# Antibody Fv variants against serine-protein kinase RsbW

Target, RsbW from Gammaproteobacteria: MLRIERIHLLSRADMLKPLRKFMRQLAKKQGCSEENIECLVMAINEACMNVIQHAYNNKNNEEIIVEFYKQKNELIIKVIDFANCVDISQIKSRDLKEIRPGGLGVHIINEVMDSVEYKHGLNEKGNVLEMRKQLNKCVSDS

Starting Fv, numbered sequentially along each chain: VH: QVQLVQSGAEVKKPGASVKVSCKAFGYSLTLYTMHWVRQAPGQGLEWVGWIDDDDGETNYAQKFQGRVTMTRDTSISTAYMELSRLRSDDTAVYYCARQALLEPDYIIWGQGTMVTVSS VL: DIQMTQSPSSVSASVGDRVTIACRASESIDPNLNWYQQRPGKAPQLLIFAASKLKSGVPSRFSGSGSGTDFTLTINSLQPEDFATYYCQQNSNDTWTFGGGTKLEIK

Computed backbone of the complex, before any changes:
Amino acid sequence: MLRIERIHLLSRADMLKPLRKFMRQLAKKQGCSEENIECLVMAINEACMNVIQHAYNNKNNEEIIVEFYKQKNELIIKVIDFANCVDISQIKSRDLKEIRPGGLGVHIINEVMDSVEYKHGLNEKGNVLEMRKQLNKCVSDS
Amino acid sequence: QVQLVQSGAEVKKPGASVKVSCKAFGYSLTLYTMHWVRQAPGQGLEWVGWIDDDDGETNYAQKFQGRVTMTRDTSISTAYMELSRLRSDDTAVYYCARQALLEPDYIIWGQGTMVTVSS
Amino acid sequence: DIQMTQSPSSVSASVGDRVTIACRASESIDPNLNWYQQRPGKAPQLLIFAASKLKSGVPSRFSGSGSGTDFTLTINSLQPEDFATYYCQQNSNDTWTFGGGTKLEIK
């Protein structure tokens, strides 16, 4: 698994627009279809918005790390925060048992990405959201 | 690691124009703006403006509006700042500074270009 | 345009002293305030970003504080290599504005 980029950004809503631009640039360089690009942009925007709003409670000077990996034809995106750890088993249990109309951000990520996993950060500090997308899947769905 | 190399020193007469170049060396996927900052001898830093490398959008300080033009050539990783209708108080070192859009602490400065305006 | 007022314009201090430099913005810019160090003949170097965050590799004797419109750079235990000019810089509203600078002279 090859890390292709790592970026650090502040937990500010006005970072989402340049983040979307960065995601488009990176996805184009990886040869993604326009459909894959839109899926990736939507997923990373919602993932980072969730960190700002829910992990950091709209504090504007915390850090978000986004790492990008490629393995064969799979793009892997890790969104890393340094907030309090969440109970991963509780998150997955809720997702399996409850499809919530009000949880559109998390639902959107799960809909557009091939896999979505929540993990604890290093030494049980922070949270890691890992999203995966096969680059050859999202070609014909418009 | 990215490095910025600016064009050489220039001597100009009042009323002329100058075009300073800033070439980036090294690989980066990072989106950035190229800022231009000048410093007159013995004086402070003064922001001139920026250009977005991706789409070429510009934003100029009000003091320079109408006299400055910033462009870039992405094929050779080079940004340009042109200042017209030069006067003696435009004598300064002109710096380019590459600011990552997402990483607030990732900024790289060129070595500076001395522009002297004298008759 | 956002205006930045920096004080003092110069300060003389001895090695080991604590030095503070103030910066005031004409409107709230929190946390969009940077501090730079510039040695003669060199480009500026970033010390502090987002008002209080230390750039990697900068000695811990440097610290930034403040919010809203009022910000402070503190140098604890001044070293000979700290002789330089220091600038605050706002980076709010898609523009940059530098303070007038503070020349730190070591006695």

All structures and changes in binding described here were computed, and none was checked by experiment.

## VH loops at the target helix

Step 1 introduced VH L31E, which ranked about level with the starting design, so the start remained the reference. Leucine had lain against target K21, F22 and Q25. Glutamate kept only K21 and formed a salt bridge to it, while VH D52 and D55 lost theirs. The new ion pair probably just replaced existing ones.

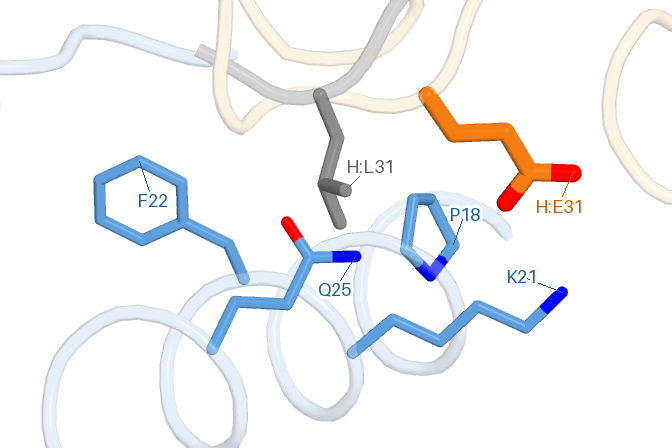
VH L31E, with the old side chain in gray, the new one in orange, and target P18, K21, F22 and Q25 in blue. The close-ups each come from a single predicted structure, whose polar contacts are dashed; a bond that most other predictions lack is treated as absent in the text.

In step 2, VH L101V was predicted to improve binding and entered the reference. Both side chains touched target P18, but with valine in place, VH L29 also reached target L26 and VH L31 reached P18. The shorter residue may have let CDR-H1 settle closer to the helix.

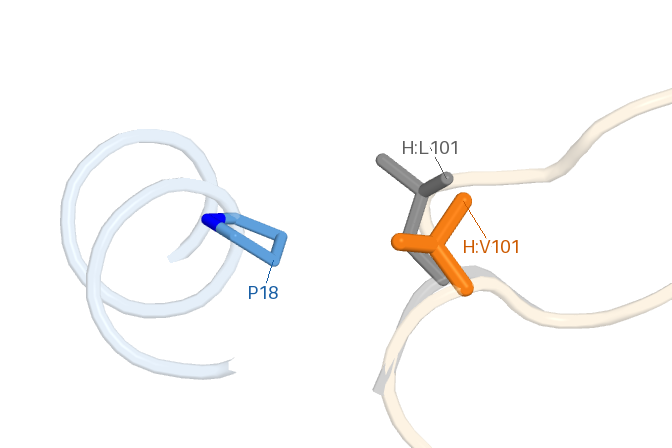
VH L101V beside target P18.

## CDR-H3 and the VL loops

Step 3 paired VH D105N with VL D30A and was strongly disfavored by the calculation. The aspartates had only grazed target H8 and N60, respectively, and the variant could not be placed reliably on the target. Such light contacts did not explain the drop, and neither mutation could be singled out.

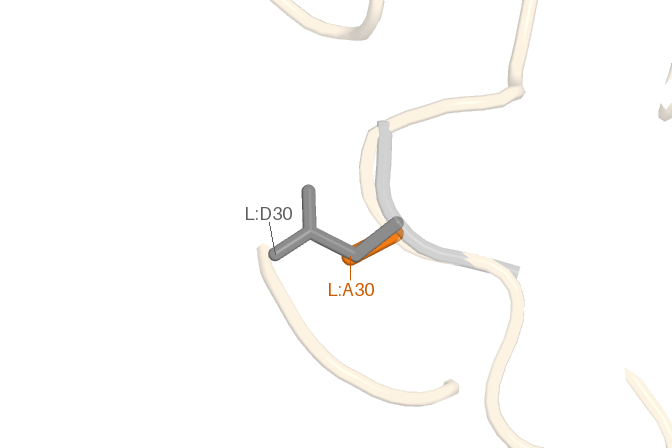
VL D30A, with no target residue near enough to be drawn.

VL K53R, in step 4, left predicted binding essentially unchanged and was not kept. Arginine preserved the hydrogen bond to the backbone of target N61 but gave up lysine's packing against L10, N61 and E63. The hydrogen bond or the shared positive charge may have mattered more than that packing.

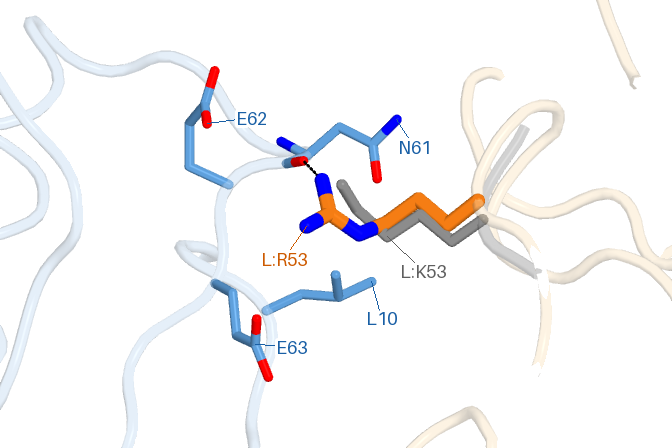
VL K53R with target L10, N61, E62 and E63.

Step 5 combined VH V101I and L102Y, giving a far poorer predicted binder. In the reference, V101 touched target P18, and L102 sat against the hydrophobic patch of target P18, L19 and F22. No dependable model of the new complex emerged. Both replacements added bulk, so crowding was plausible, but this step did not separate their effects.

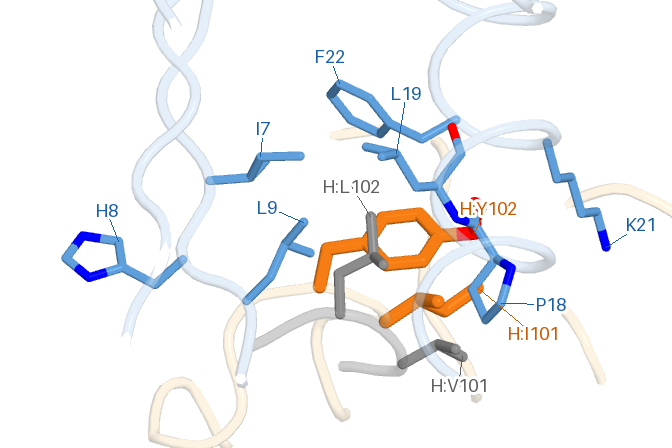
VH V101I and L102Y among target I7, H8, L9, P18, L19, K21 and F22.

With VH E103L and VL A50F, step 6 ranked far below the reference. E103 had rested against target I7 and H8 and hydrogen-bonded to the H8 backbone, while A50 touched target L10. The variant's binding mode was uncertain. Losing a polar side chain beside the strand, or forcing a ring into alanine's space, could each have contributed.

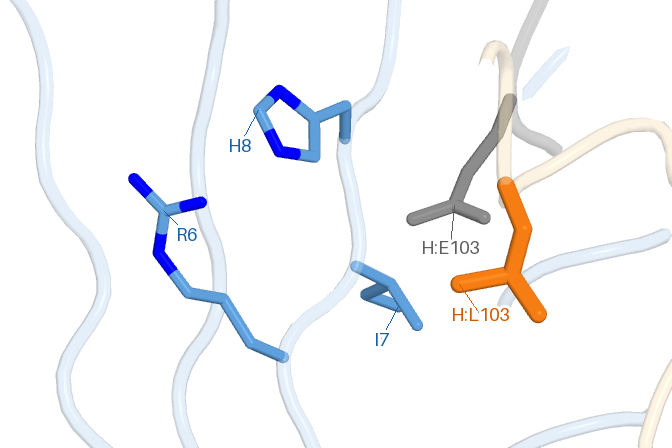
VH E103L alongside target R6, I7 and H8.

Step 7, VL P31Y, was expected to enhance affinity and was carried forward. Proline had contacted target N60 and N61, whereas tyrosine contacted only N61. The gains lay at target H8, which formed a main-chain hydrogen bond with VH L102 and packed against VH P104 and VL F49. This suggested an indirect benefit, through better seating on the strand.

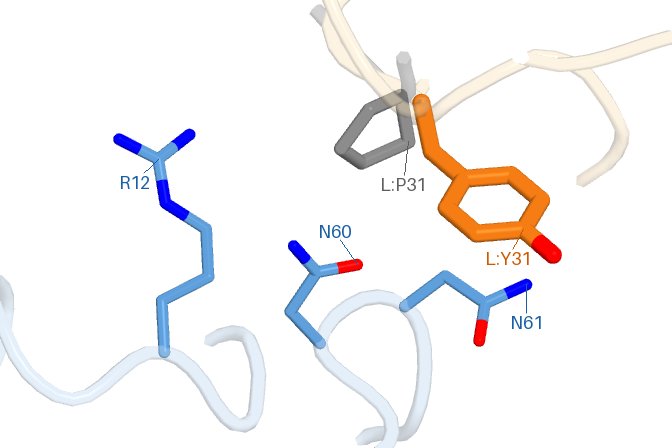
VL P31Y near target R12, N60 and N61.

## CDR-H3 between helix and strand

Step 8 made VH L102Y alone and was predicted to impair binding severely. Leucine had nestled among target I7, P18, L19 and F22, with its backbone bonded to H8. The tyrosine variant had no trustworthy placement, probably because a large, rigid ring with a hydroxyl fitted this nonpolar site poorly. L102Y might therefore have sufficed for the drop in step 5.

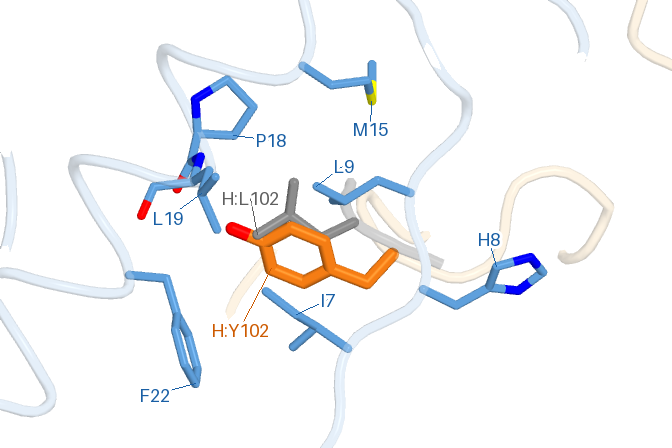
VH L102Y with target I7, H8, L9, M15, P18, L19 and F22.

In step 9, VH L102H also ranked far lower. Histidine retained only the contact with target I7, the Fv shifted, and VH E103 lost its hold on I7 and H8. A flat, polar ring appeared unable to take over leucine's role of linking helix and strand.

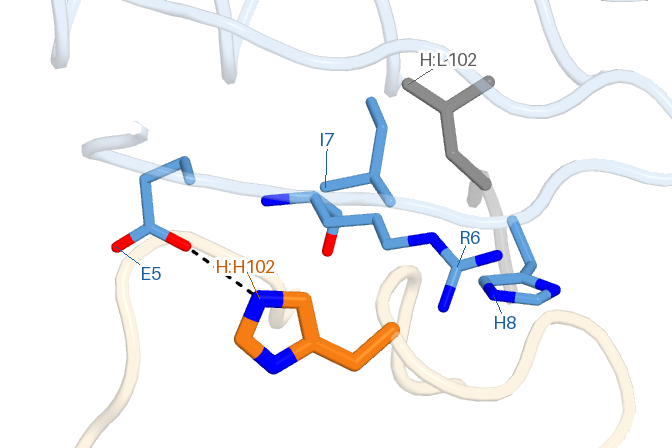
VH L102H, with the old binder overlaid on the new pose, beside target E5, R6, I7 and H8.

VH D105N on its own, step 10, was expected to reduce affinity. In this reference the aspartate hydrogen-bonded to target H8, which asparagine merely brushed. H8 also lost its backbone bond to VH L102 and its packing with VH P104, and VH L29 stopped packing against target E5. A carboxylate was probably a better partner for the histidine than a neutral amide.

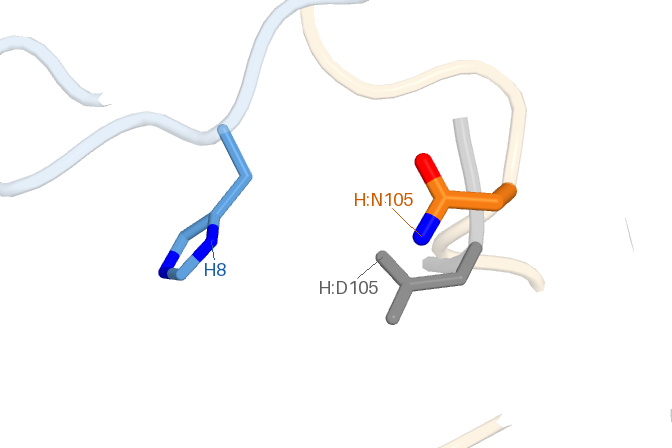
VH D105N next to target H8.

## The basic residues K21 and R12 of the target

The calculation disfavored step 11, which joined VH L31R to VL N32D. Arginine exchanged leucine's packing against target P18, K21 and F22 for a positive charge close to K21. VL D32 turned a hydrogen bond with target R12 into a salt bridge, while VH L102 and P104 lost interactions with target H8. Repulsion may have outweighed the new ion pair, although neither mutation was tried alone.

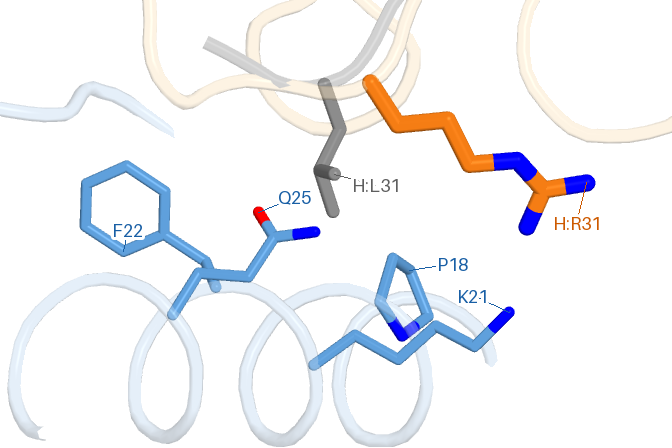
VH L31R facing target P18, K21, F22 and Q25.

## The target strands and the VL CDR-L2 region

Step 12 brought in VH E103N and VL S52N, and the resulting much better predicted binder became the reference. N103 stayed against target I7 but dropped glutamate's interactions with H8, and VH P104 also left H8. VL position 52 went from no consistent contact to a glancing one with target N61. Nearby, VL A50 gained a backbone hydrogen bond to N61, and VL K53 packed against target L10 and N61. A closer fit of CDR-L2 may have supplied the gain, but the credit belonged to the pair.

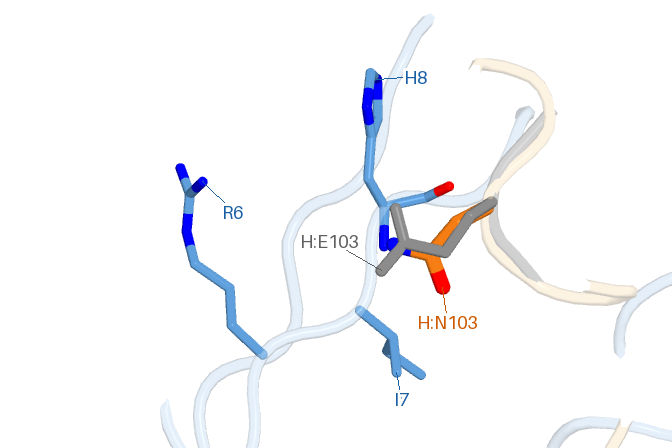
VH E103N beside target R6, I7 and H8.

The framework mutation VL F49K, step 13, was expected to reduce affinity sharply. Phenylalanine had leaned on target H8, whereas lysine formed a salt bridge with target E63. VL K53 gained one with target E62 but lost its packing against L10 and E63, and the bond from VL A50 to target N61 disappeared. Salt bridges carry a cost in shedding water, and these apparently did not repay the lost fit.

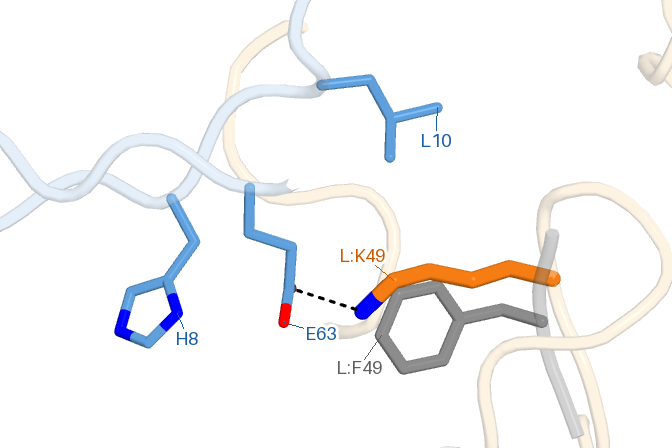
VL F49K with target H8, L10 and E63.

## CDR-H1 near target E5

In step 14, VH L29F and T30L together ranked higher, and both were retained. L29 had scarcely reached target E5, but F29 packed against E5, L26 and K29 and made a backbone hydrogen bond to E5. Position 30 traded a faint contact with target Q25 for packing against E5. In addition, VH N103 bonded to the backbone of target R6, and VH D105 packed against H8. The larger hydrophobic side chains probably covered this surface more fully, though their separate shares were unknown.

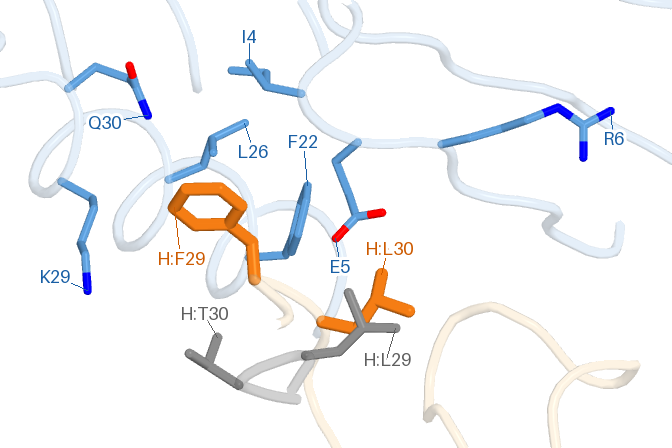
VH L29F and T30L, with the old binder overlaid on the new pose, near target E5, F22, L26 and K29.

## The tip of CDR-H3

Step 15, VH N103V, was predicted to impair binding. Valine kept the contact with target I7 but lost those with H8 and the R6 backbone. VH D105 also let go of H8, although VH L102 regained its backbone bond there. The likely cost was that valine's side chain could not hydrogen-bond to the strand.

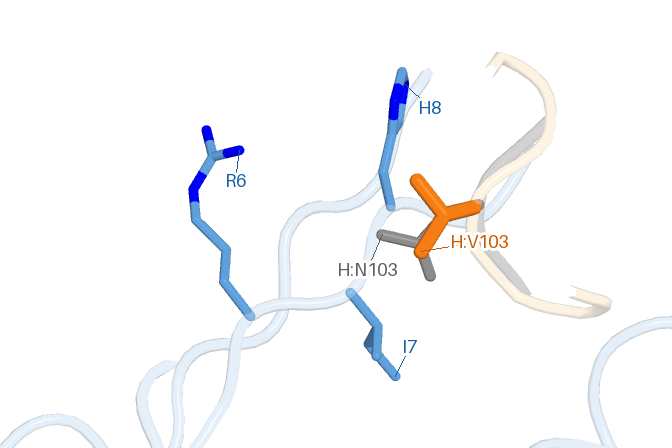
VH N103V along target R6, I7 and H8.

VH L102P made step 16 a much poorer predicted binder. Proline still met target I7, L9 and P18 but no longer reached L19 or F22. New contacts elsewhere, including VH Y27 with target K29 and VH F29 with target F22, did not compensate. Proline was probably too short for the patch and may also have constrained the loop.

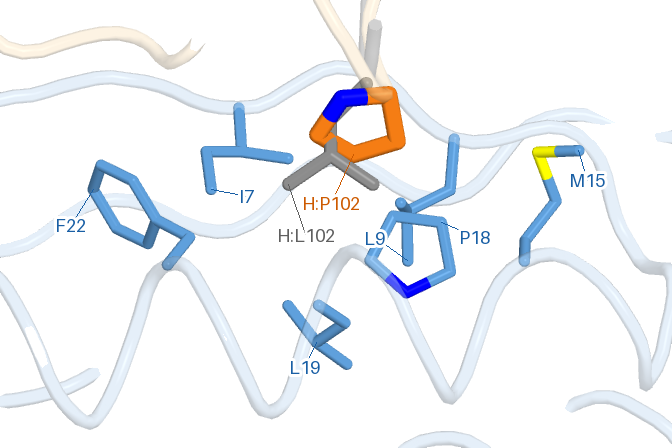
VH L102P among target I7, L9, M15, P18, L19 and F22.

Step 17 combined VH L102H with N103W and was heavily disfavored by the calculation. The Fv shifted, and H102 left the hydrophobic patch for target H8. W103 spread over target H8, L9, L10 and E63 without asparagine's bond to R6, while VH F29 lost its bond to target E5 and its packing against L26 and K29. The added contacts seemed a poor exchange for these anchors. The result echoed step 9, leaving tryptophan's own effect unresolved.

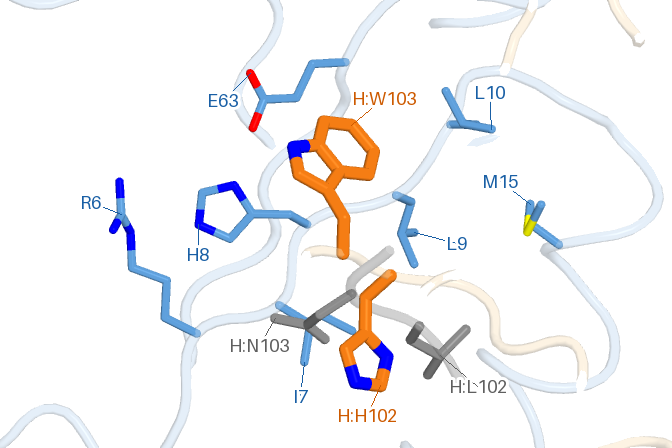
VH L102H and N103W with target R6, I7, H8, L9, L10, M15 and E63.

## The whole interface

The best design was the reference set in step 14, which ranked far above the start in predicted binding. It carried VH L29F, T30L, L101V and E103N, together with VL P31Y and S52N.

Its sequence: VH: QVQLVQSGAEVKKPGASVKVSCKAFGYSFLLYTMHWVRQAPGQGLEWVGWIDDDDGETNYAQKFQGRVTMTRDTSISTAYMELSRLRSDDTAVYYCARQAVLNPDYIIWGQGTMVTVSS VL: DIQMTQSPSSVSASVGDRVTIACRASESIDYNLNWYQQRPGKAPQLLIFAANKLKSGVPSRFSGSGSGTDFTLTINSLQPEDFATYYCQQNSNDTWTFGGGTKLEIK

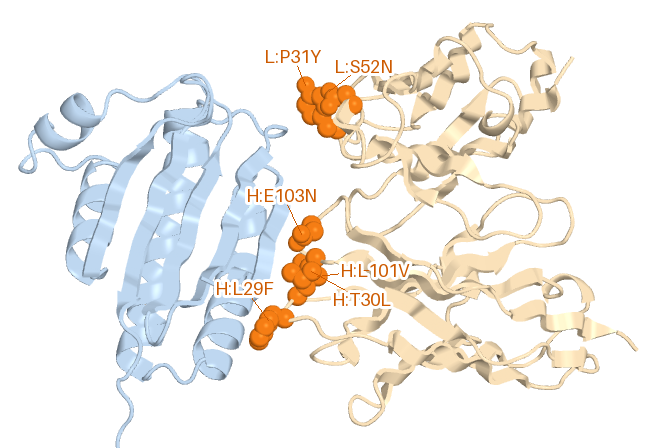
The final complex, with the target in pale blue, the Fv in pale orange and the side chains that differ from the start as orange spheres.

Above all, the predictions favored leucine at VH 102, spanning target I7 and L9 on the strand and P18, L19 and F22 on the helix. Around it, they preferred a compact valine at VH 101, a hydrogen-bonding asparagine at VH 103 and an aspartate at VH 105 facing target H8. At the flanks, they favored the hydrophobic VH F29 and L30 pair near target E5, tyrosine at VL 31, and an aromatic VL 49 against H8, with VL A50 and K53 holding target L10 and N61.

The calculations argued against tyrosine, histidine or proline at VH 102, valine at VH 103, asparagine at VH 105 and lysine at VL 49. On the weaker evidence of paired mutations, they also disfavored bulk at VL 50 and a positive charge beside target K21. No variant that gained a salt bridge ranked higher, so in these models RsbW rewarded close hydrophobic fit and hydrogen bonds to its backbone more than added charge pairs.